# A minibinder on the helix and loop face of a HEPN domain protein

The binder covers a surface formed by an arginine-rich helix, the turn leading into it, and a long neighboring loop. The target is a HEPN domain-containing protein from a Chloroflexota bacterium, and the sequence shown may be a single domain of it.

Target sequence: MEGHRLQIQEELLLAKQSRIEGNEGRARVCARRAAGAAAQGYFQKVGYGDHTGNTLESLATLKSELDLPERVLRAIEFLLQRVDLDHNLPCDVDLIDEAAIVIQYLENGLKDQLSPDS

Starting binder, 66 residues: SFNHEDVYHAAGYILSPNAKATIKDYEWLLELIEKQKPKAKAKKEKEEFDEYYEIAKKKLEEAKAQ

Predicted complex (target, then binder):
Amino acid sequence: MEGHRLQIQEELLLAKQSRIEGNEGRARVCARRAAGAAAQGYFQKVGYGDHTGNTLESLATLKSELDLPERVLRAIEFLLQRVDLDHNLPCDVDLIDEAAIVIQYLENGLKDQLSPDS
Amino acid sequence: SFNHEDVYHAAGYILSPNAKATIKDYEWLLELIEKQKPKAKAKKEKEEFDEYYEIAKKKLEEAKAQ
């Protein structure tokens, strides 16, 4: 748990620094990694089992396993959006903002759902 | 920190149409590929990384020439 929280903080800091330095590509990769780390930490904390894999799978699992607000679902969809040399990336999407939406939702969910019932 | 799967997303973000990539984007992508290619075991994966590397190198040279 603490390792994932540190990873989330480090990836977000690097994303913001990369953007300031003009490295938007790195900013986007780091933002996606931060959201993925948050998903991994969430599943580890709630005891969902074996999610130690890559960040893409963890984000996709959030969509299939949780009843998420539409805004959070959209943020995850942008973070999962496949890009390659033949496909356009939506240029007006701020992946740092989208990652923050997912991270905040998961952290709030952990505080609300796990603490009151234990 | 970064892994070999990050190369695919980085290449998409930096090399795709309308990416508005900077010299720093291209330099970082080249460095990332160099660090991650030894970890890729599939022949197809290595070939894809080589393709991305050559595209990024060419774009970097073009950007510096302007």

The target helix presents G25, R26, R28, V29, R32 and R33, the turn includes G22 and N23, and the loop runs from Q81 to L89. The binder meets them mainly with its N-terminal loop and first two helices. All structures and binding effects here are computed, with nothing measured. Each mutant is made from, and compared with, the best design so far, called the template.

## The N-terminal loop and helix 1

The first mutant combines E5P, D6N and Y52K. Binder E5 has no steady contact, D6 lies against target V29 and forms a salt bridge with R33, and Y52 in helix 3 rests on target L85. The prediction is that this variant may well bind far less tightly than the template.

No reliable pose emerges. Losing the charge that pairs with target R33 is a plausible cause, but the proline and the lysine could also contribute. The starting design remains the template.

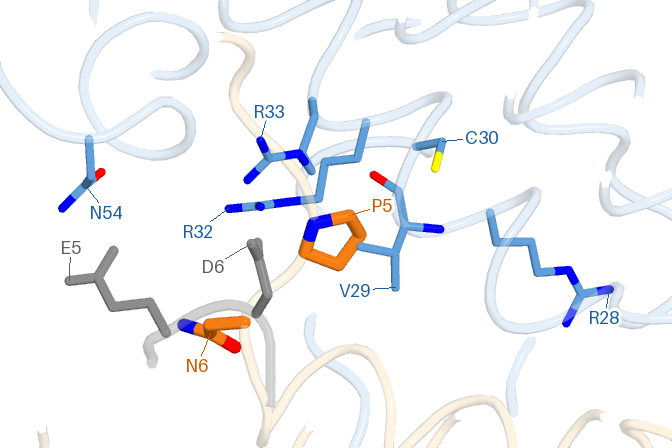
D6N and E5P overlaid on the template's pose near target V29, R32 and R33, with old side chains gray, new ones orange and target residues blue. These views use one predicted model apiece and draw its polar contacts as dashes; a bond that most other predictions lack is treated as absent in the text.

F2Y changes a binder loop residue whose ring sits against target R26, V29, C30 and R33. In terms of predicted binding, F2Y is an improvement over the template.

Y2 stays on target V29 and R33 and makes a hydrogen bond to R26, while the C30 contact goes, as does a hydrogen bond from binder K24 to the target E21 backbone. Tyrosine probably suits this site because it keeps the aromatic face and offers a polar tip to the arginine. F2Y is carried forward.

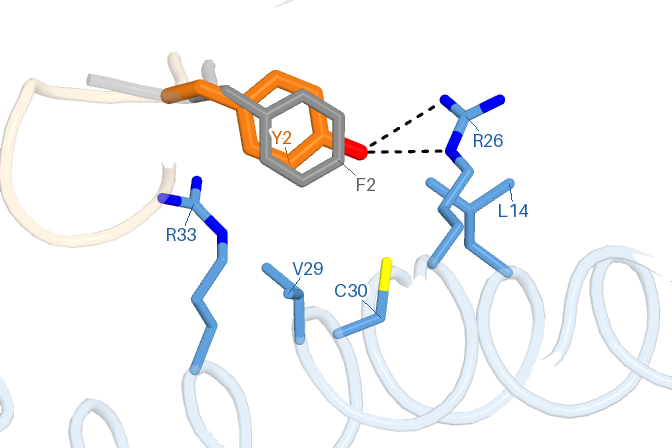
F2Y with target R26, V29, C30 and R33.

D6E and K24H come together. Binder D6 holds the salt bridge to target R33 beside V29, and K24 in helix 2 leans on target N23. Against the template, predicted binding is far weaker.

The complex has no dependable pose. Glutamate keeps the negative charge, so the reach of the side chain may matter at position 6, though K24H could equally be responsible. Neither mutation is kept.

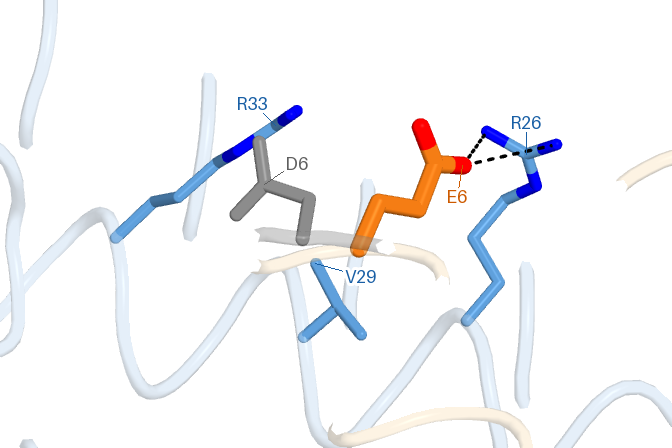
D6E with target R26, V29 and R33.

H9G removes a helix 1 side chain that lies against target R32 and hydrogen bonds to it. This mutant is classified by the model as affinity-reducing.

G9 only grazes target R32, and the return of the hydrogen bond from binder K24 to the target E21 backbone does not compensate. Glycine likely leaves this patch uncovered, and it also tends to loosen helices. The template stays.

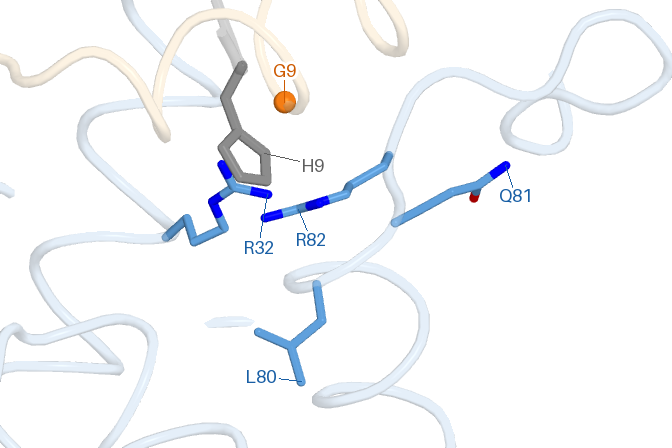
H9G with target R32, L80, Q81 and R82.

## The target helix from E24 to R32

A10N is paired with D25Y. Binder A10 just brushes target V29, while D25 sits against target N23 and hydrogen bonds to the backbone of E24 and G25. For this variant, the predicted strength of binding shrinks sharply.

The model cannot place the binder with confidence. Aspartate is well suited to the free backbone NH groups at the start of a helix, and tyrosine is unlikely to reproduce that geometry. A10N may add to the loss, and both mutations are dropped.

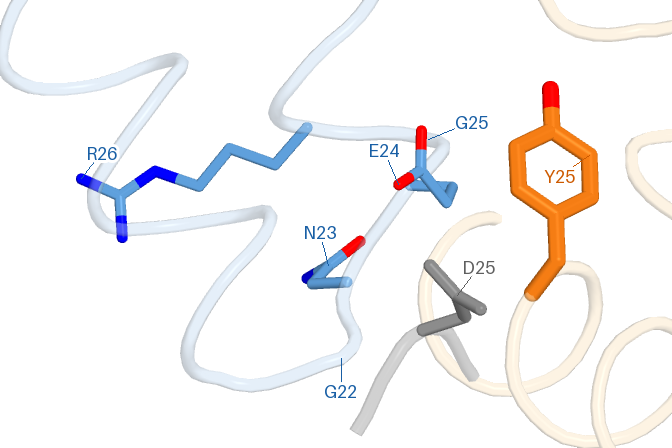
D25Y with target N23, E24 and G25.

The next mutant carries N3T, H9F and A40V. Binder N3 makes only glancing contact with target R33, H9 touches and hydrogen bonds to target R32, and A40 has no steady contact. Given these mutations, the model expects improved binding.

F9 gives up the hydrogen bond but spreads across target R28, V29, R32 and L95. Binder Y13 shifts from target V29 and L95 toward E24, G25 and C91. Neither T3 nor V40 holds a steady contact, so broader packing at position 9 is the likeliest explanation, although it is not isolated. All three mutations enter the template.

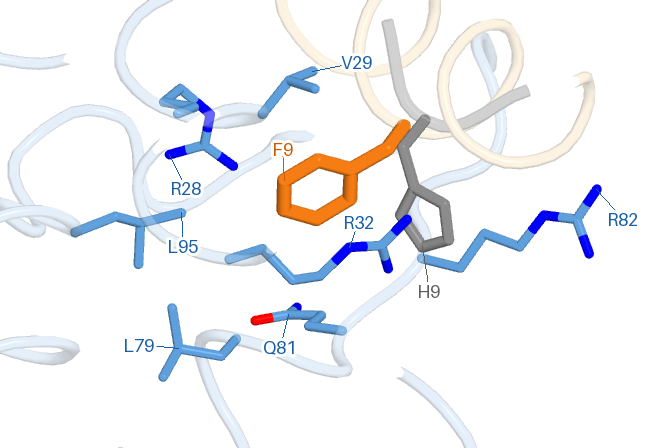
H9F with target R28, V29, R32 and L95.

Y13L replaces a helix 1 ring that touches target E24, G25, R28, L89 and C91. Taken alone, the variant may well bind about as tightly as the template, by this prediction.

L13 contacts target R28, V83 and L89, and its backbone hydrogen bonds to N88. Binder S16 takes over a hydrogen bond to target N88 from binder N18, and F9 trades target R28 for V83. A sizable hydrophobic side chain seems sufficient here, with or without a ring. The template keeps Y13.

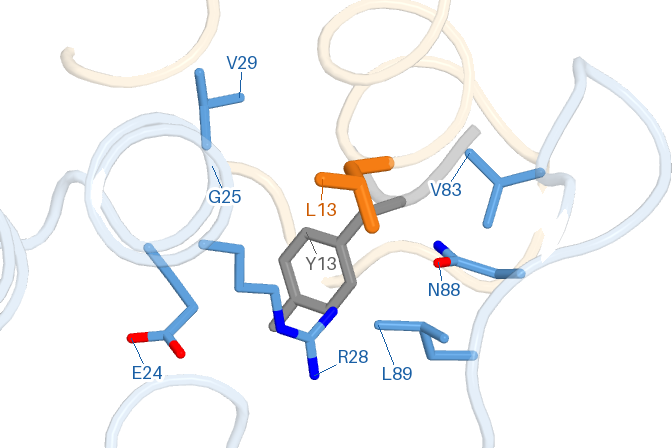
Y13L with target R28, V83, N88 and L89.

Y2G, F9W and W28E change three aromatic residues of the binder. Y2 contacts target R26, V29 and R33, F9 covers R28, V29, R32 and L95, and W28 lies on N23, G25, R26 and V29. In terms of predicted binding, the combination is a large step backward.

No credible pose is found. All three template rings touch target V29, so losing two and enlarging the third probably disrupts the packing around it. Their shares cannot be separated, and none is kept.

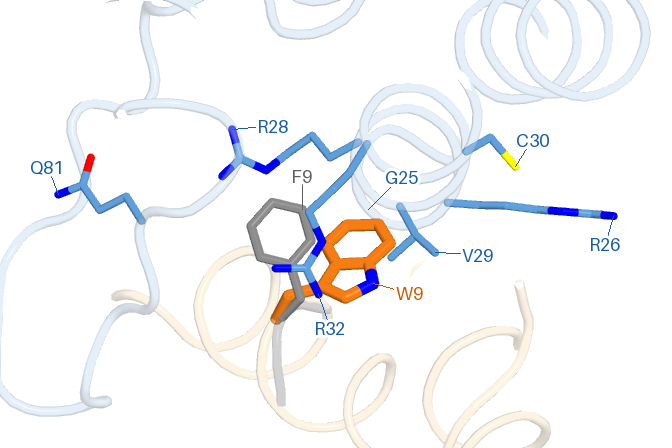
F9W overlaid on the template's pose, with target R28, V29 and R32.

## The target's turn, long loop and nearby helix

I14Q, N18D and K24Y form the next mutant. Binder I14 rests on target G25, N18 touches and hydrogen bonds to target N88, and K24 lies against target N23. Compared with the template, binding is predicted to be much weaker.

The pose is too uncertain to read contacts from. A polar glutamine may cover the glycine less well than isoleucine does, and the new aspartate may sit poorly near the target's acidic loop residues. Both ideas are conjecture, and the template is unchanged.

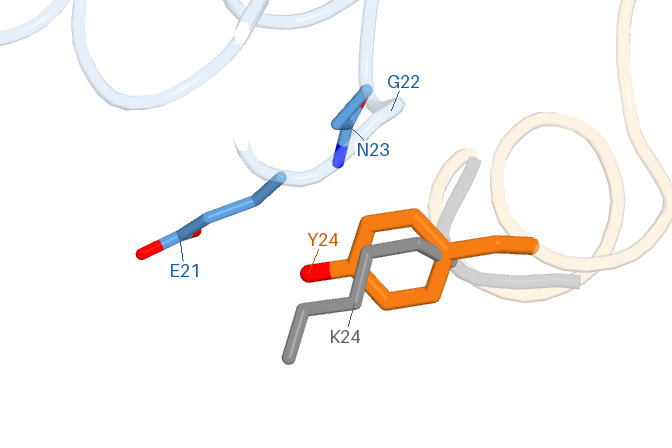
K24Y with target E21, G22 and N23.

Y13E comes with D25S. Binder Y13 spans target E24, G25, R28, L89 and C91, and D25 engages target N23 and the backbone of E24 and G25. The predicted classification is affinity-reducing.

E13 touches target G25 and forms a salt bridge with R28, but leaves L89 and C91. S25 hydrogen bonds to target N23 in place of the backbone, and binder F9 slips off target R28, V29 and L95. The new charge pair apparently cannot repay the lost packing and backbone bonds. Neither mutation is carried forward.

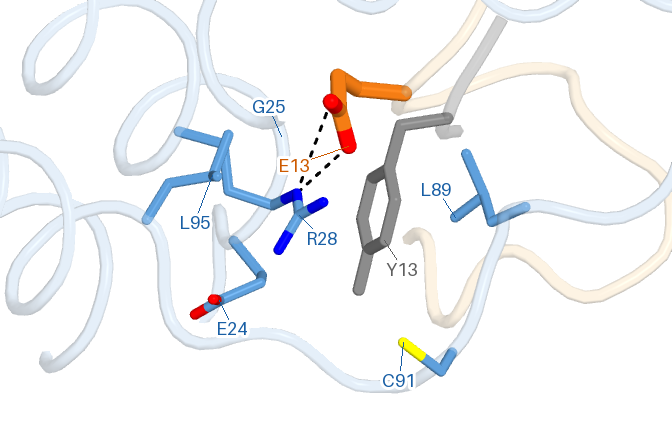
Y13E with target G25, R28, L89 and C91.

Y52F removes the hydroxyl from the binder's helix 3 tyrosine, which touches target L85. For this variant, the predicted strength of binding persists at about the template's level.

F52 has no steady target contact, which suggests that this interaction with target L85 contributes little. Y52 stays.

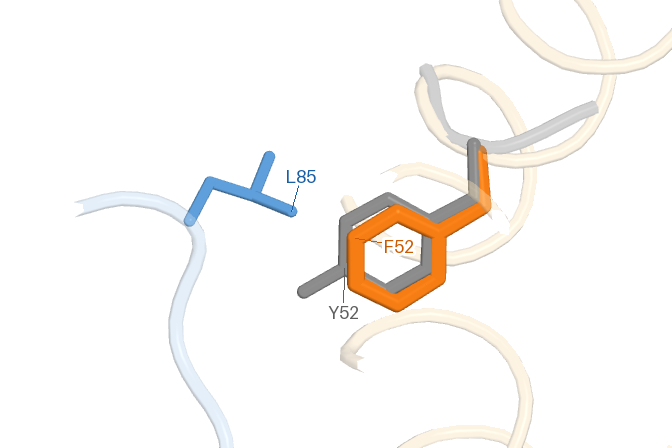
Y52F with target L85.

E5K, D6P and A11L all fall in binder helix 1. E5 touches target L56 in this template, D6 contacts target V29 and pairs with R33, and A11 grazes target L85. Given these mutations, the model expects greatly diminished binding.

The binder finds no settled position. Replacing two acids with lysine and proline removes charge that complements the target's arginines, and proline may distort the helix. The part played by A11L is unknown. The mutant is set aside.

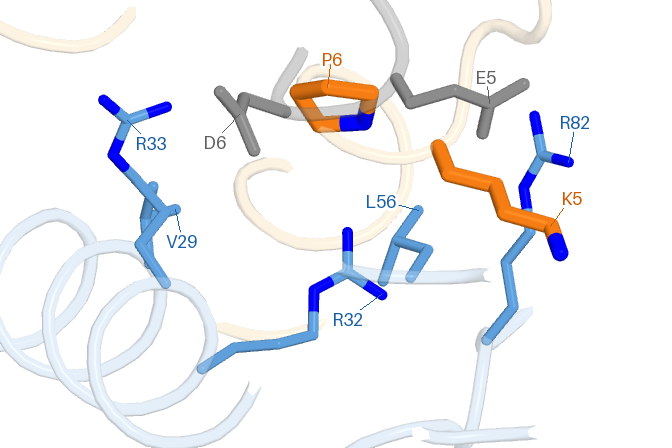
E5K and D6P overlaid on the template's pose, with target V29, R32, R33 and L56.

## Helix 2 and the patch around target R32

F9S, W28F and E51K are made together. Binder F9 covers target R28, V29, R32 and L95, W28 covers N23, G25, R26 and V29, and E51 has no steady contact. The computation suggests this variant may well bind far less tightly than the template.

S9 makes just a hydrogen bond to target R32, F28 no longer reaches V29, and K51 only skims L85. Both smaller side chains withdraw from target V29, so lost packing is the probable cause. The template is retained.

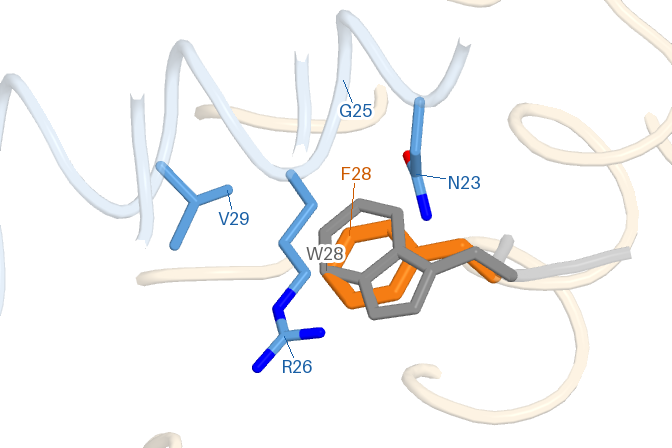
W28F with target N23, G25, R26 and V29.

D25E lengthens by one methylene the binder acid that touches target N23 and hydrogen bonds to the E24 and G25 backbone. In terms of predicted binding, it is a major step backward.

E25 keeps those interactions and adds packing against target E24. Binder Y13 loses target C91, K24 loses N23, and the hydrogen bonds from binder S16 and N18 to the target loop rearrange. The contacts do not explain so large a drop, though the longer side chain may push the binder out of register. D25 stays.

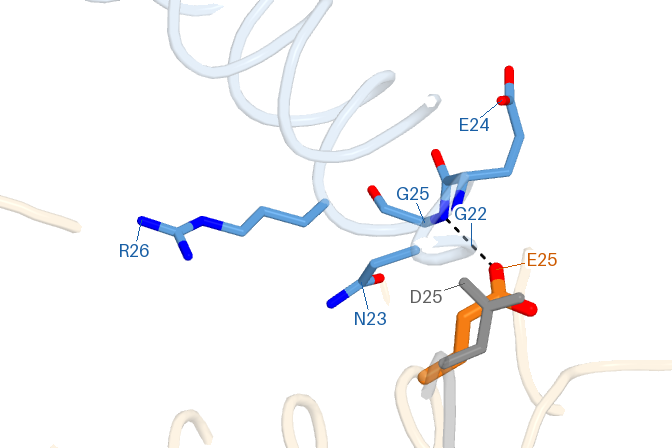
D25E with target N23, E24 and G25.

E5L is combined with F9I. Binder E5 touches target L56, and F9 sits on target R28, V29, R32 and L95. Relative to the template, predicted binding is weaker.

L5 still touches target L56. I9 contacts target V29, R32 and R82 but not R28 or L95, and binder D6 gains a salt bridge with target R32. The shorter, branched isoleucine may fill the site less well, or the lost acid at position 5 may matter. Both mutations are dropped.

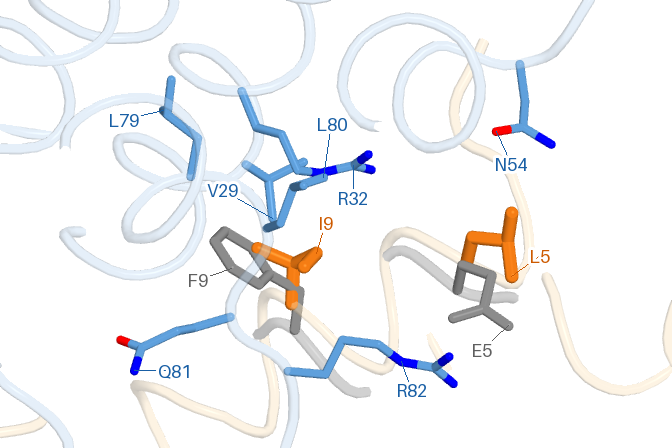
F9I and E5L with target V29, R32 and R82.

H4I is paired with F9R. Binder H4 has no steady contact, and F9 lies across target R28, V29, R32 and L95. The model classifies this mutant as affinity-enhancing.

I4 also makes no steady contact. R9 lies against target R32, despite their like charges, and hydrogen bonds to the backbone of Q81. Binder E5 gains a salt bridge with target R32, and Y13 moves from target E24 and G25 onto V29 and V83. The long arginine plausibly supplies both packing and a polar anchor while E5 offsets the repulsion, but a contribution from H4I cannot be excluded. Both mutations are carried forward.

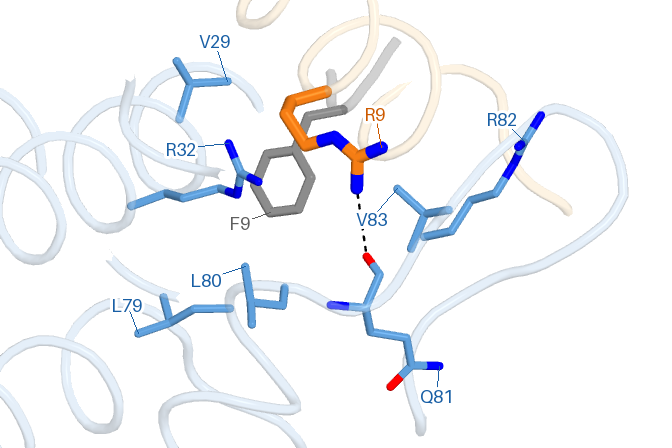
F9R with target R32, Q81, R82 and V83.

## What the target wants from a binder

The best design carries F2Y, N3T, H4I, H9R and A40V. It has a confidently modelled interface and is predicted to bind far better than the starting design.

Final binder: SYTIEDVYRAAGYILSPNAKATIKDYEWLLELIEKQKPKVKAKKEKEEFDEYYEIAKKKLEEAKAQ

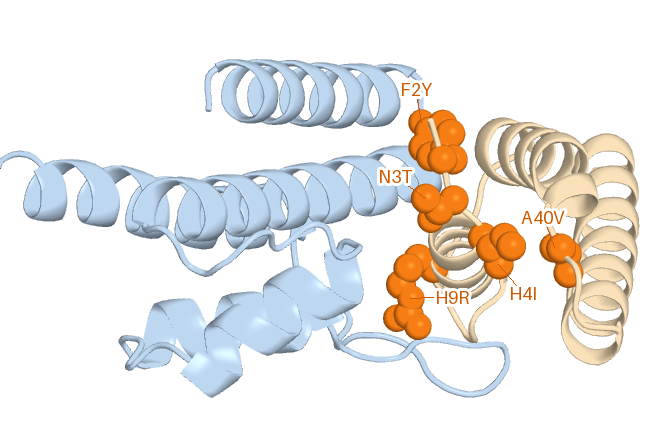
The whole final complex, with the target pale blue, the binder pale orange and side chains that differ from the start as orange spheres.

The predictions favor large side chains around target V29. Binder position 2 does better with tyrosine, which also hydrogen bonds to target R26. Position 13 accepts tyrosine or leucine against target R28 and L89. Tryptophan appears preferred at position 28, although its replacements all come with other mutations.

At binder position 9, the favored designs have phenylalanine for broad packing or arginine reaching the target Q81 backbone. Glycine is unfavorable, and serine, isoleucine and tryptophan appear only in combinations predicted to bind more weakly.

The predictions also favor keeping the binder's acids: D25 at the start of the target helix, where even glutamate is costly, and, less certainly, D6 facing target R33 and E5 facing R32. Position 52 seems peripheral. The changes to avoid are shrinking the side chains around target V29, replacing either aspartate, and probably putting proline in helix 1.